Designing a minibinder for a uracil-DNA glycosylase-like protein

A protein surface that mixes oily side chains with charged ones and open loops poses an awkward chemical problem. A partner has to push water off the oily parts without leaving buried polar groups unpaired. Our target, a uracil-DNA glycosylase-like domain-containing protein from Bacillaceae, presents such a surface to a helical minibinder of 65 residues.

Target sequence: MTTSESNSLPFEVNDGFKSAFEPGFYDQILTHDLFEKQVMPFEIKTSIHNCFACDNKKFIKPLELGNFDASVMVIGEVPSDVDFKTPEGQLLVKTLTWANYSLEDVYFTSLCKCETTATPERCYTHLLSEILCVRPAIIISLGYDVGKLFDPNINMAGYTTNLLDKFEMITTYRTIFTMTDKNLYEEYCNHIMFAKHKVDNKLQGVHD

Starting binder: MLSLFKKLSESQLAELFAGFIERAEKAGNKDKRIMQVLKILAIFIMGEYPDSPLAKYAKEWKKKN

Backbone model:
Amino acid sequence: MTTSESNSLPFEVNDGFKSAFEPGFYDQILTHDLFEKQVMPFEIKTSIHNCFACDNKKFIKPLELGNFDASVMVIGEVPSDVDFKTPEGQLLVKTLTWANYSLEDVYFTSLCKCETTATPERCYTHLLSEILCVRPAIIISLGYDVGKLFDPNINMAGYTTNLLDKFEMITTYRTIFTMTDKNLYEEYCNHIMFAKHKVDNKLQGVHD
Amino acid sequence: MLSLFKKLSESQLAELFAGFIERAEKAGNKDKRIMQVLKILAIFIMGEYPDSPLAKYAKEWKKKN
């Protein structure tokens, strides 16, 4: 038993099990660049394709498009949010084009890889792998569910936060909700333009 | 780092998570590097073992941090 932790540990490591880790192992993890590309694109596609966490899975179309070097990542809550065949996905693409994004430089994905799922938490490791592989200059989160996975204190759209203390993220509305609310639509457009301004500054090498 | 975590058993992930929590607490939860590792590890645990007591603990830790 090697917990060496306080009595707050909620579970028991096997009694009689010796520690799996030399003391220096923790330091080895800490000395690596945490955010250098960790996962190959093929491994991500394979992991999502072979996922058996749910009975009802659907592969994301943007992953098939494959720009793992994109500067911008857009994360919907479900696949239909970023599907170019849905009205909400078409509005998203139209807004990005209007704001002068190059769509080739945008990686589209979603928090959940299936439209419905019994175990949404399983999709979190897929998303984490995508973020760490793409390493975008900015993340646009469509809806609060995506933002709250990484920053549970998000309470207002339009502001940036730092995902994992590394990746700048702006949370906006799911586009489907902006289709019937003119005020949300105007705010959403402003958030998309604000994110464009921020990514352009980062690509120019400005370090604020 | 994710490929390393994928090779670990649930028991080994529990040990690793507890070990980094201890190290974070010794630094007053102010060491950004340790906290980044813990945040990544918590999400990984939640995804790999979603119904486990370990994942429940990781989720509660993440809410506080």
């Amino acid at each position: 038993m090697t917990t060496s932790e306080s009595n707050s540990l909620p579970f028991e490591v096997n009694d009689g099990f010796k520690s799996a880790f030399e003391p220096g192992f923790y330091d080895q993890i800490l000395t690596h660049d945490l955010f250098e590309k960790q996962v190959m694109p093929f491994e991500i596609k394979t992991s999502i394709h072979n996922c058996f966490a749910c009975d009802n899975k659907k592969f994301i179309k943007p992953l098939e498009l494959g720009n793992f070097d994109a500067s911008v990542m857009v994360i919907g809550e479900v696949p239909s949010d970023v599907d170019f065949k849905t009205p909400e996905g078409q509005l998203l693409v139209k807004t990005l084009t209007w704001a002068n994004y190059s769509l080739e430089d945008v990686y589209f994905t979603s928090l959940c890889k299936c439209e419905t799922t019994a175990t949404p938490e399983r999709c979190y490791t897929h998303l984490l792998s995508e973020i760490l592989c793409v390493r975008p200059a900015i993340i646009i989160s469509l809806g609060y569910d995506v933002g709250k996975l990484f920053d549970p204190n998000i309470n207002m759209a339009g502001y940036t936060t730092n995902l994992l203390d590394k990746f700048e993220m702006i949370t906006t509305y799911r586009t489907i909700f902006t289709m019937t609310d003119k005020n949300l639509y105007e705010e959403y457009c402003n958030h998309i333009m604000f994110a464009k301004h921020k990514v352009d500054n980062k690509l120019q090498g400005v370090h604020d | 780092m994710l490929s390393l975590f994928k090779k670990l058993s649930e028991s080994q992930l529990a040990e690793l998570f507890a070990g980094f929590i201890e190290r974070a607490e010794k630094a007053g939860n102010k060491d950004k590097r340790i906290m980044q590792v813990l945040k990544i590890l918590a999400i990984f645990i939640m995804g790999e073992y979603p119904d486990s007591p370990l994942a429940k603990y990781a989720k509660e830790w993440k809410k506080k941090n």

Every structure and binding outcome here is computed, and none is measured. Each round makes changes to the working design, meaning the best one so far, and is judged against it.

Round 1 brings S11M and G47T, a predicted regression from the working design. The binder's Ser11, in helix 2, only grazes target Val13, while its Gly47, in helix 3, lies lightly against target Glu121, Arg122 and Thr125. The variant cannot be placed reliably on the target, so its contacts are unknown. A branched side chain may not fit where glycine sits, though either change could be responsible.

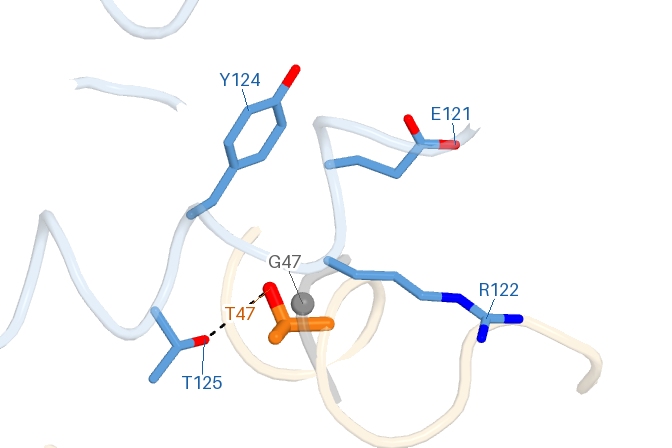
G47T beside target Glu121, Arg122, Tyr124 and Thr125, with the old side chain in gray, the new in orange and target residues in blue. These views use one predicted model apiece and draw its polar contacts as dashes; the text follows the consensus of the predictions, so the two can differ.

Round 2, R33K with G47V, gives much weaker computed binding. The binder's Arg33, in helix 3, hydrogen bonds to the target backbone at Leu30 and His32, but again the variant has no trustworthy bound structure to compare. Valine branches just as threonine does, which strengthens the suspicion of crowding at position 47.

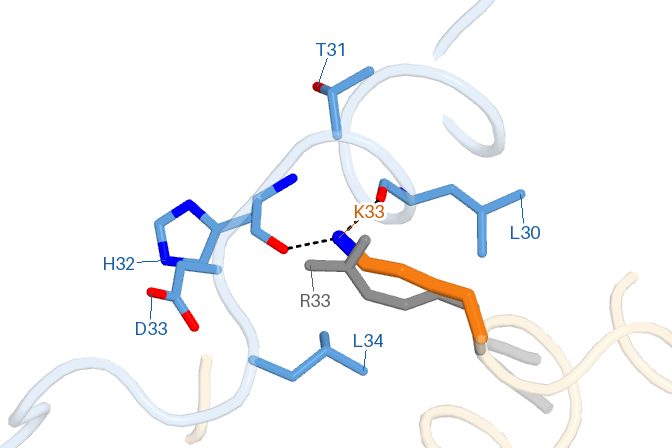
R33K beside the target stretch from Leu30 to Leu34.

In round 3, with R33K and M46R, the binder's predicted hold is stronger. Its Lys33 keeps arginine's backbone hydrogen bonds and still rests on target Leu30 and Leu34. Further along helix 3, Arg46 lies against target Tyr124 as methionine did. Elsewhere, binder Glu48 gains a backbone hydrogen bond to target Arg122, and binder Lys62 moves its hydrogen bond from the backbone of target Leu149 to that of Phe150, also meeting Pro152. The benefit may come from these indirect adjustments. Both changes are carried forward.

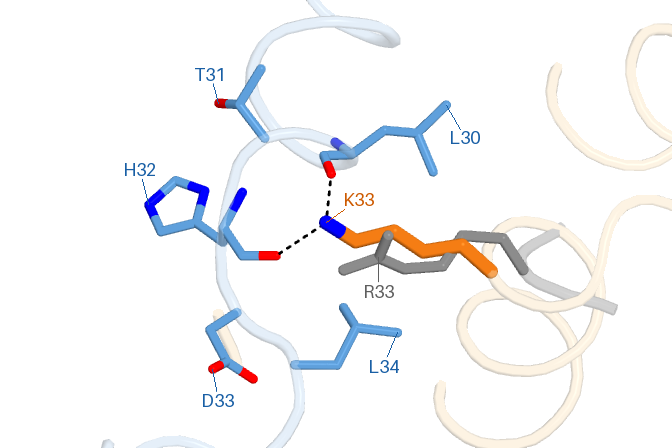
R33K with target Leu30, Thr31, His32, Asp33 and Leu34.

Round 4 brings K26A and K62S, a predicted improvement on the working design. Binder position 26, in helix 2, has no lasting target contact before or after. In helix 4, Ser62 gives up lysine's hydrogen bond to target Phe150 and only brushes Pro152. The contacts do not explain the gain, although alanine generally favors a helix. Both changes are kept.

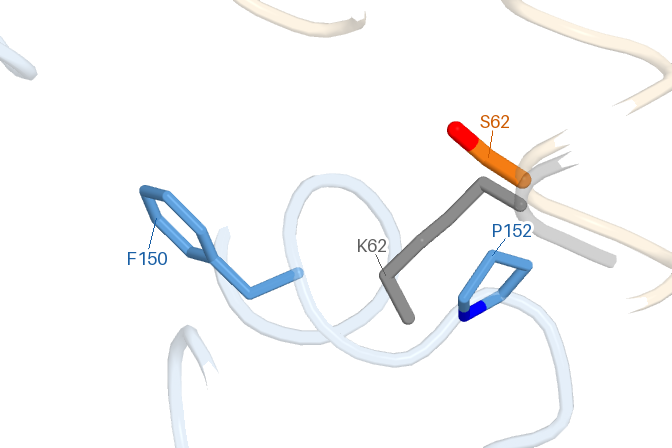
K62S near target Phe150 and Pro152.

For round 5, L4S, I40V and E48K, computed binding is weaker. In binder helix 1, Leu4 covers target Phe25 and Ile29, whereas serine hardly reaches Phe25. In helix 3, Val40 keeps target Leu164 but trades Phe35 for Leu128, and Lys48 loses glutamate's hydrogen bond to target Thr125. Less oily coverage and a missing polar link could both contribute.

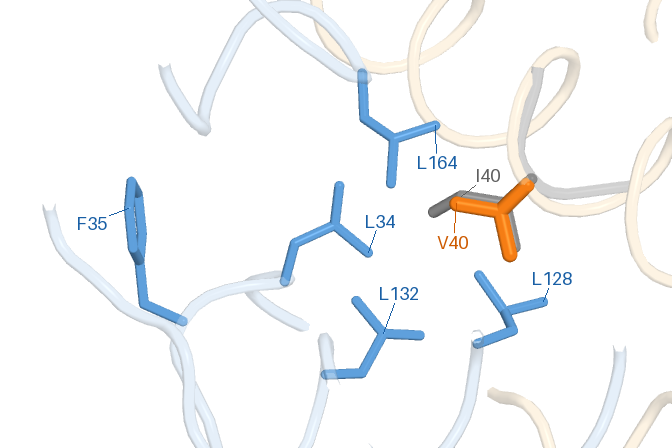
I40V among target Leu34, Phe35, Leu128, Leu132 and Leu164.

With L16E, R23K and E48D in round 6, the modelled hold is far weaker. Binder Leu16, in helix 2, nestles among target Phe21, Phe25, Tyr26 and Ile29. Glutamate instead hydrogen bonds to target Ser19, Tyr26 and the Ala20 backbone, and the whole binder shifts. Its residue 23 moves from target Tyr26 to Phe17, and the shorter Asp48 loses the bond to target Thr125. New hydrogen bonds may be poor compensation for putting a charge into an aromatic patch.

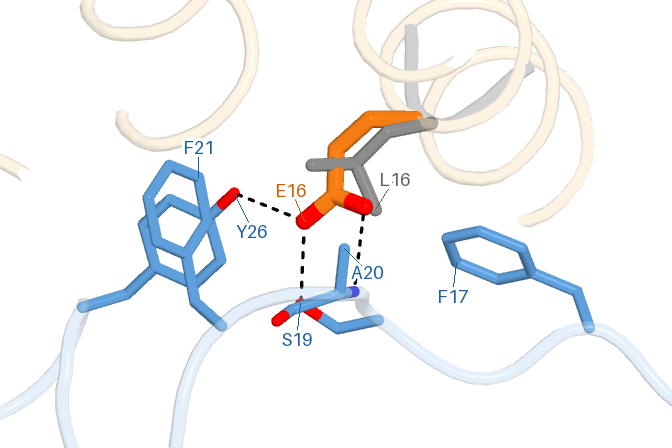
L16E with target Phe17, Ser19, Ala20, Phe21 and Tyr26, the old binder overlaid on the new placement.

Round 7 brings A18T, K33R and K39R, a predicted step backward. In binder helix 2, Thr18 touches target Phe11 instead of Leu9. Binder Arg33 bonds to the target backbone at Leu30 but misses His32. In helix 3, Arg39 keeps the salt bridge to target Asp165 but loses lysine's close fit against Leu164 and Asp165. Preserving charge need not preserve packing, though no single change can be blamed.

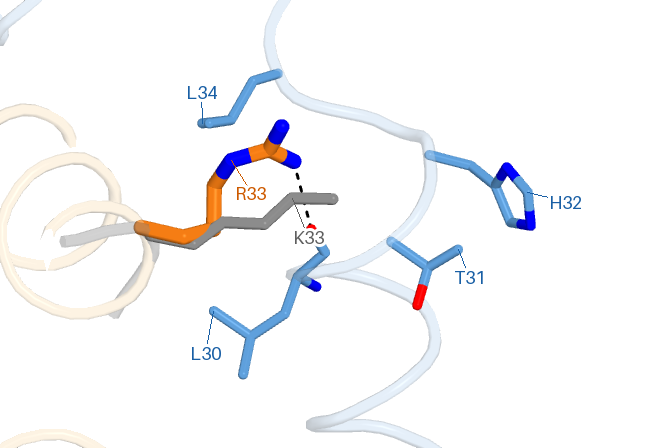
K33R beside target Leu30, Thr31, His32 and Leu34.

Round 8, Y49H with P53D, leaves computed binding about the same. Binder loop position 49 has no persistent target contact, whichever ring it carries. In helix 4, Pro53 rests on target Pro10 and aspartate lets go, which suggests that this contact matters little. Neither change is kept.

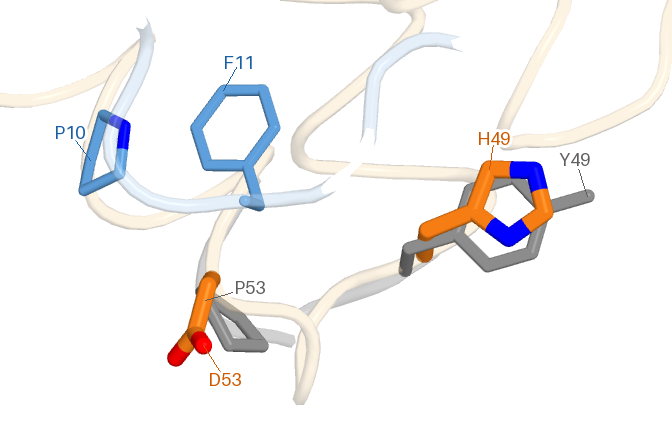
P53D and Y49H with target Pro10 and Phe11.

In round 9's L8V and Q36L variant, the predicted hold is far weaker. Shortening the binder's loop residue Leu8 removes its contact with target Phe21. In helix 3, Gln36 lies against target Leu34, Phe35 and Asp165 and hydrogen bonds to the Asp165 backbone, while leucine meets only Leu164. Binder Lys39 also loses its packing nearby. A leucine side chain cannot hydrogen bond, so it probably suits this target loop poorly, though the lost Phe21 contact may matter too.

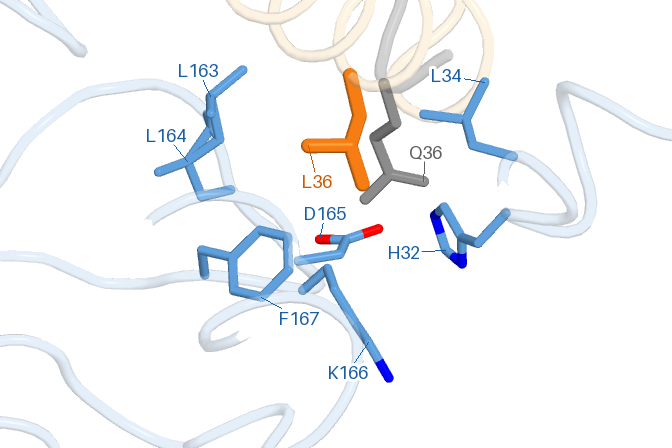
Q36L with target His32, Leu34 and the stretch from Leu163 to Phe167.

Round 10 brings L2I and M35L, a modelled regression. Binder Leu2, in helix 1, spans target Leu128, Ser129 and Leu132, and isoleucine drops Ser129. Binder position 35 only skims target Asp165 either way, while binder Ala18 loses target Leu9. Since isoleucine is as oily as leucine, shape is a plausible cause.

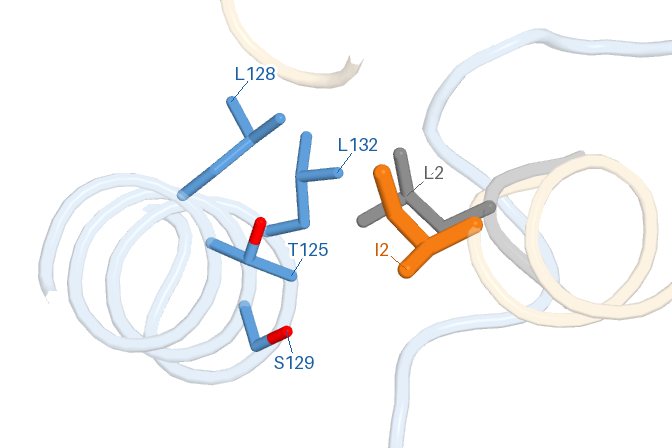
L2I against target Thr125, Leu128, Ser129 and Leu132.

For round 11, L16S, A18L and S62W, computed binding is essentially unaltered. Binder Ser16 keeps target Phe21 and Phe25 but loses Tyr26 and Ile29. Meanwhile, binder Leu18 reaches target Val13 as well as Leu9, and binder Trp62 covers target Phe150 and Pro152. Added packing may offset the loss, and a small neutral residue seems tolerable at position 16. The working design stays as it is.

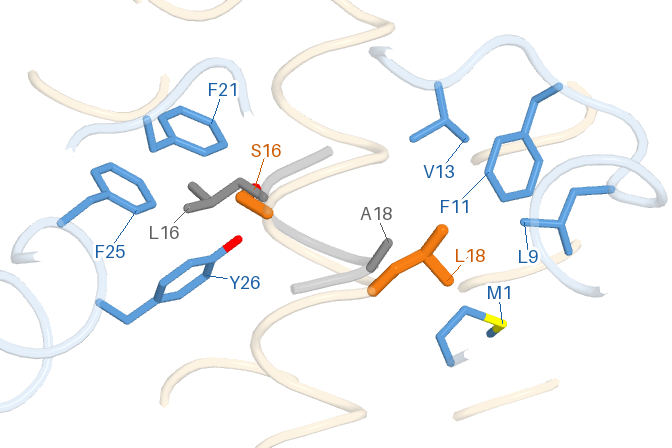
L16S and A18L with target Leu9, Phe11, Val13, Phe21, Phe25 and Tyr26.

With L4Y, Q12K and S62Y in round 12, the predicted hold is stronger. Where serine hardly reached, binder Tyr62 lies on target Phe150 and Pro152 and hydrogen bonds to the Phe150 backbone. Its neighbor Lys63 also meets Pro152. Binder Tyr4 keeps target Phe25 but loses Ile29, and binder Lys12 sits more loosely on target Ala20 than glutamine did. Tyr62, offering both a ring and a hydroxyl, is the likeliest contributor, but it is not tested alone. All three changes are carried forward.

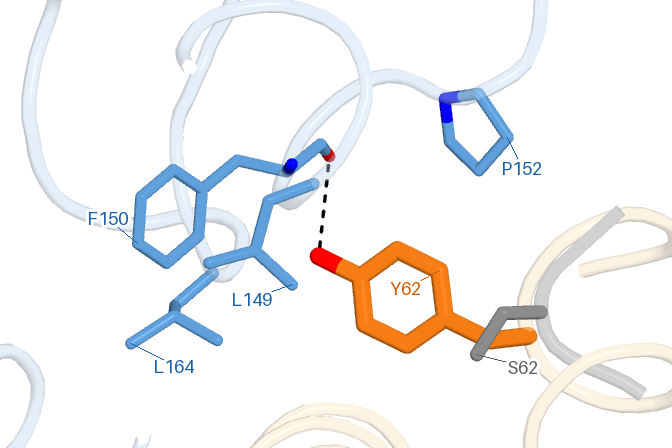
S62Y beside target Leu149, Phe150, Pro152 and Leu164.

Round 13 brings F44L and G47R, a large predicted regression. In binder helix 3, Phe44 rests on target Thr125, and Gly47 skirts the same target helix. No dependable bound arrangement emerges for the variant. Losing the ring may hurt, but every replacement of Gly47 has come with this loss of placement, suggesting that the helices leave little room there.

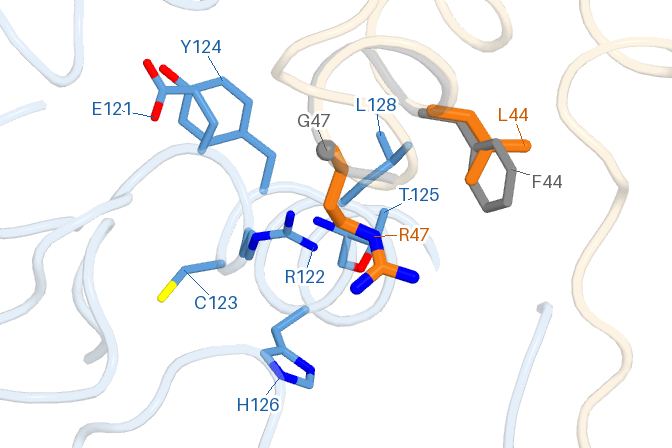
G47R and F44L near target Glu121, Arg122, Tyr124, Thr125 and Leu128, the variant overlaid on the earlier design's placement.

Round 14, with L16K, E25K and K32L, gives much weaker computed binding. Beforehand, binder Leu16 sits among target Phe21, Phe25 and Tyr26, binder Glu25 lies near the like charge of target Glu5, and binder Lys32 touches target Asp165. The variant's position is too uncertain to read contacts from. Any relief of repulsion appears outweighed, plausibly because position 16 again brings a charge to the aromatic patch.

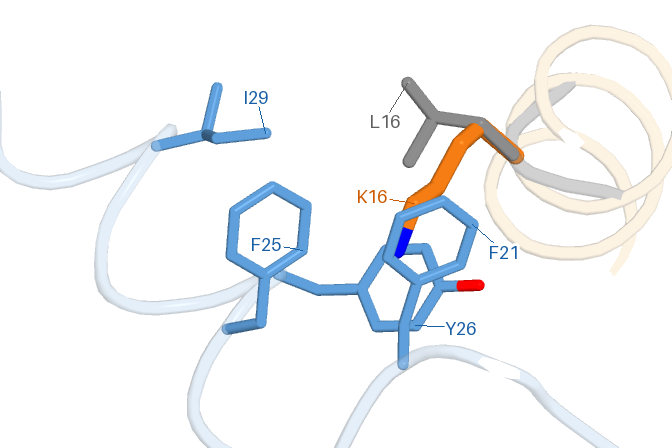
L16K with target Phe21, Phe25, Tyr26 and Ile29, the variant overlaid on the earlier design's placement.

In round 15's L2V and Y57V variant, the modelled hold is weaker. Binder Val2 scarcely reaches target Leu128, Ser129 and Leu132, which leucine covers. In helix 4, Tyr57 lies along target Leu9, Pro10 and Phe11, while valine makes no lasting contact. Both replacements seem too short for their sites.

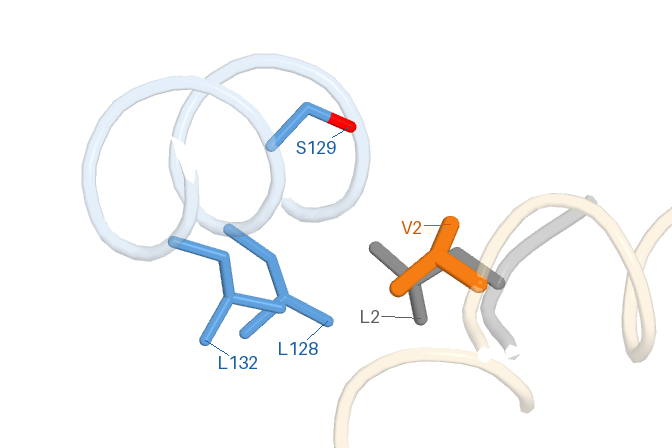
L2V beside target Leu128, Ser129 and Leu132.

Round 16 brings F44E and Y62F, a steep predicted regression. Binder Glu44 gives up phenylalanine's contact with target Thr125 and only grazes Tyr124. Binder Phe62 loses both the hydrogen bond and the packing at target Phe150 and Pro152, and binder Leu2 slips off target Ser129 and Leu132. The hydroxyl may hold the tyrosine ring in place, but the new charge at position 44 could equally drive the disruption.

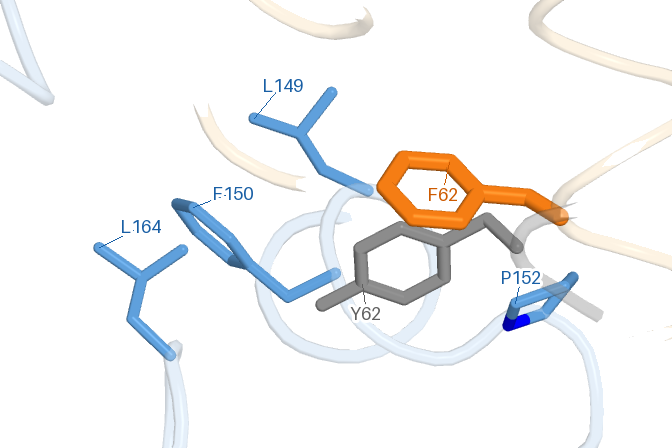
Y62F near target Leu149, Phe150, Pro152 and Leu164.

For round 17, K12Q and K33R, computed binding is about unchanged. Binder position 12 only brushes target Ala20 and Phe21 with either residue. Binder Arg33 keeps the hydrogen bonds to the target backbone at Leu30 and His32, though it loses Leu34. Either long, positive donor seems able to do this job. Neither change is kept.

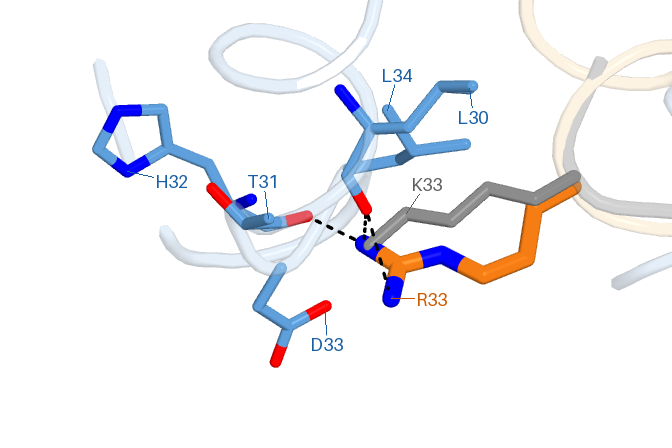
K33R alongside target Leu30, Thr31, His32, Asp33 and Leu34.

The best design overall is therefore the one from round 12, which is predicted to bind far better than the start. It carries L4Y, Q12K, K26A, R33K, M46R and K62Y, the last reached by way of serine.

Final binder: MLSYFKKLSESKLAELFAGFIERAEAAGNKDKKIMQVLKILAIFIRGEYPDSPLAKYAKEWYKKN

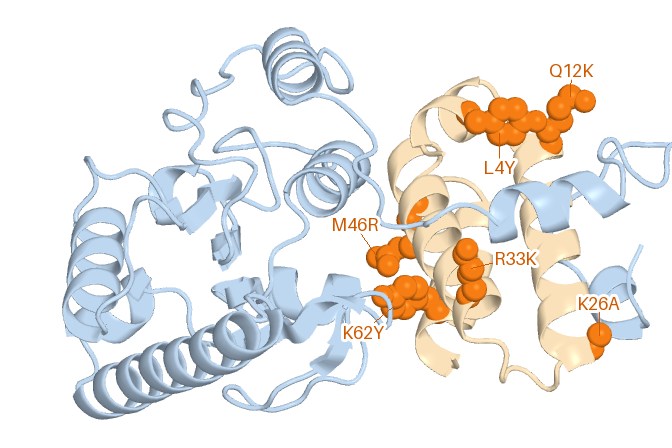
The whole final complex, with the target in pale blue, the binder in pale orange and side chains that differ from the start as orange spheres.

The predictions favor a binder that covers this target's oily patches with side chains of the right reach, although changes always come in groups and each preference remains an inference. Leucine at binder position 2 suits target Leu128 and Leu132 better than isoleucine or valine appears to. Binder Tyr4, Leu8, Leu16 and Phe20 cover the target patch running from Phe21 to Leu30. Binder Ile40 meets target Phe35 and Leu164, while the binder's rings at 44 and 57 rest on target Thr125 and the Leu9 to Phe11 loop, respectively.

Around that packing, the predictions favor donors that reach the target's backbone: lysine or arginine at binder position 33, glutamine at 36 and tyrosine at 62. Binder Lys39 adds a salt bridge to target Asp165, and binder Glu48 a hydrogen bond to target Thr125. The predictions disfavor a charge of either sign at binder position 16, shrinking the side chains at 2, 8, 44 or 57, and putting a branched or bulky residue in place of Gly47.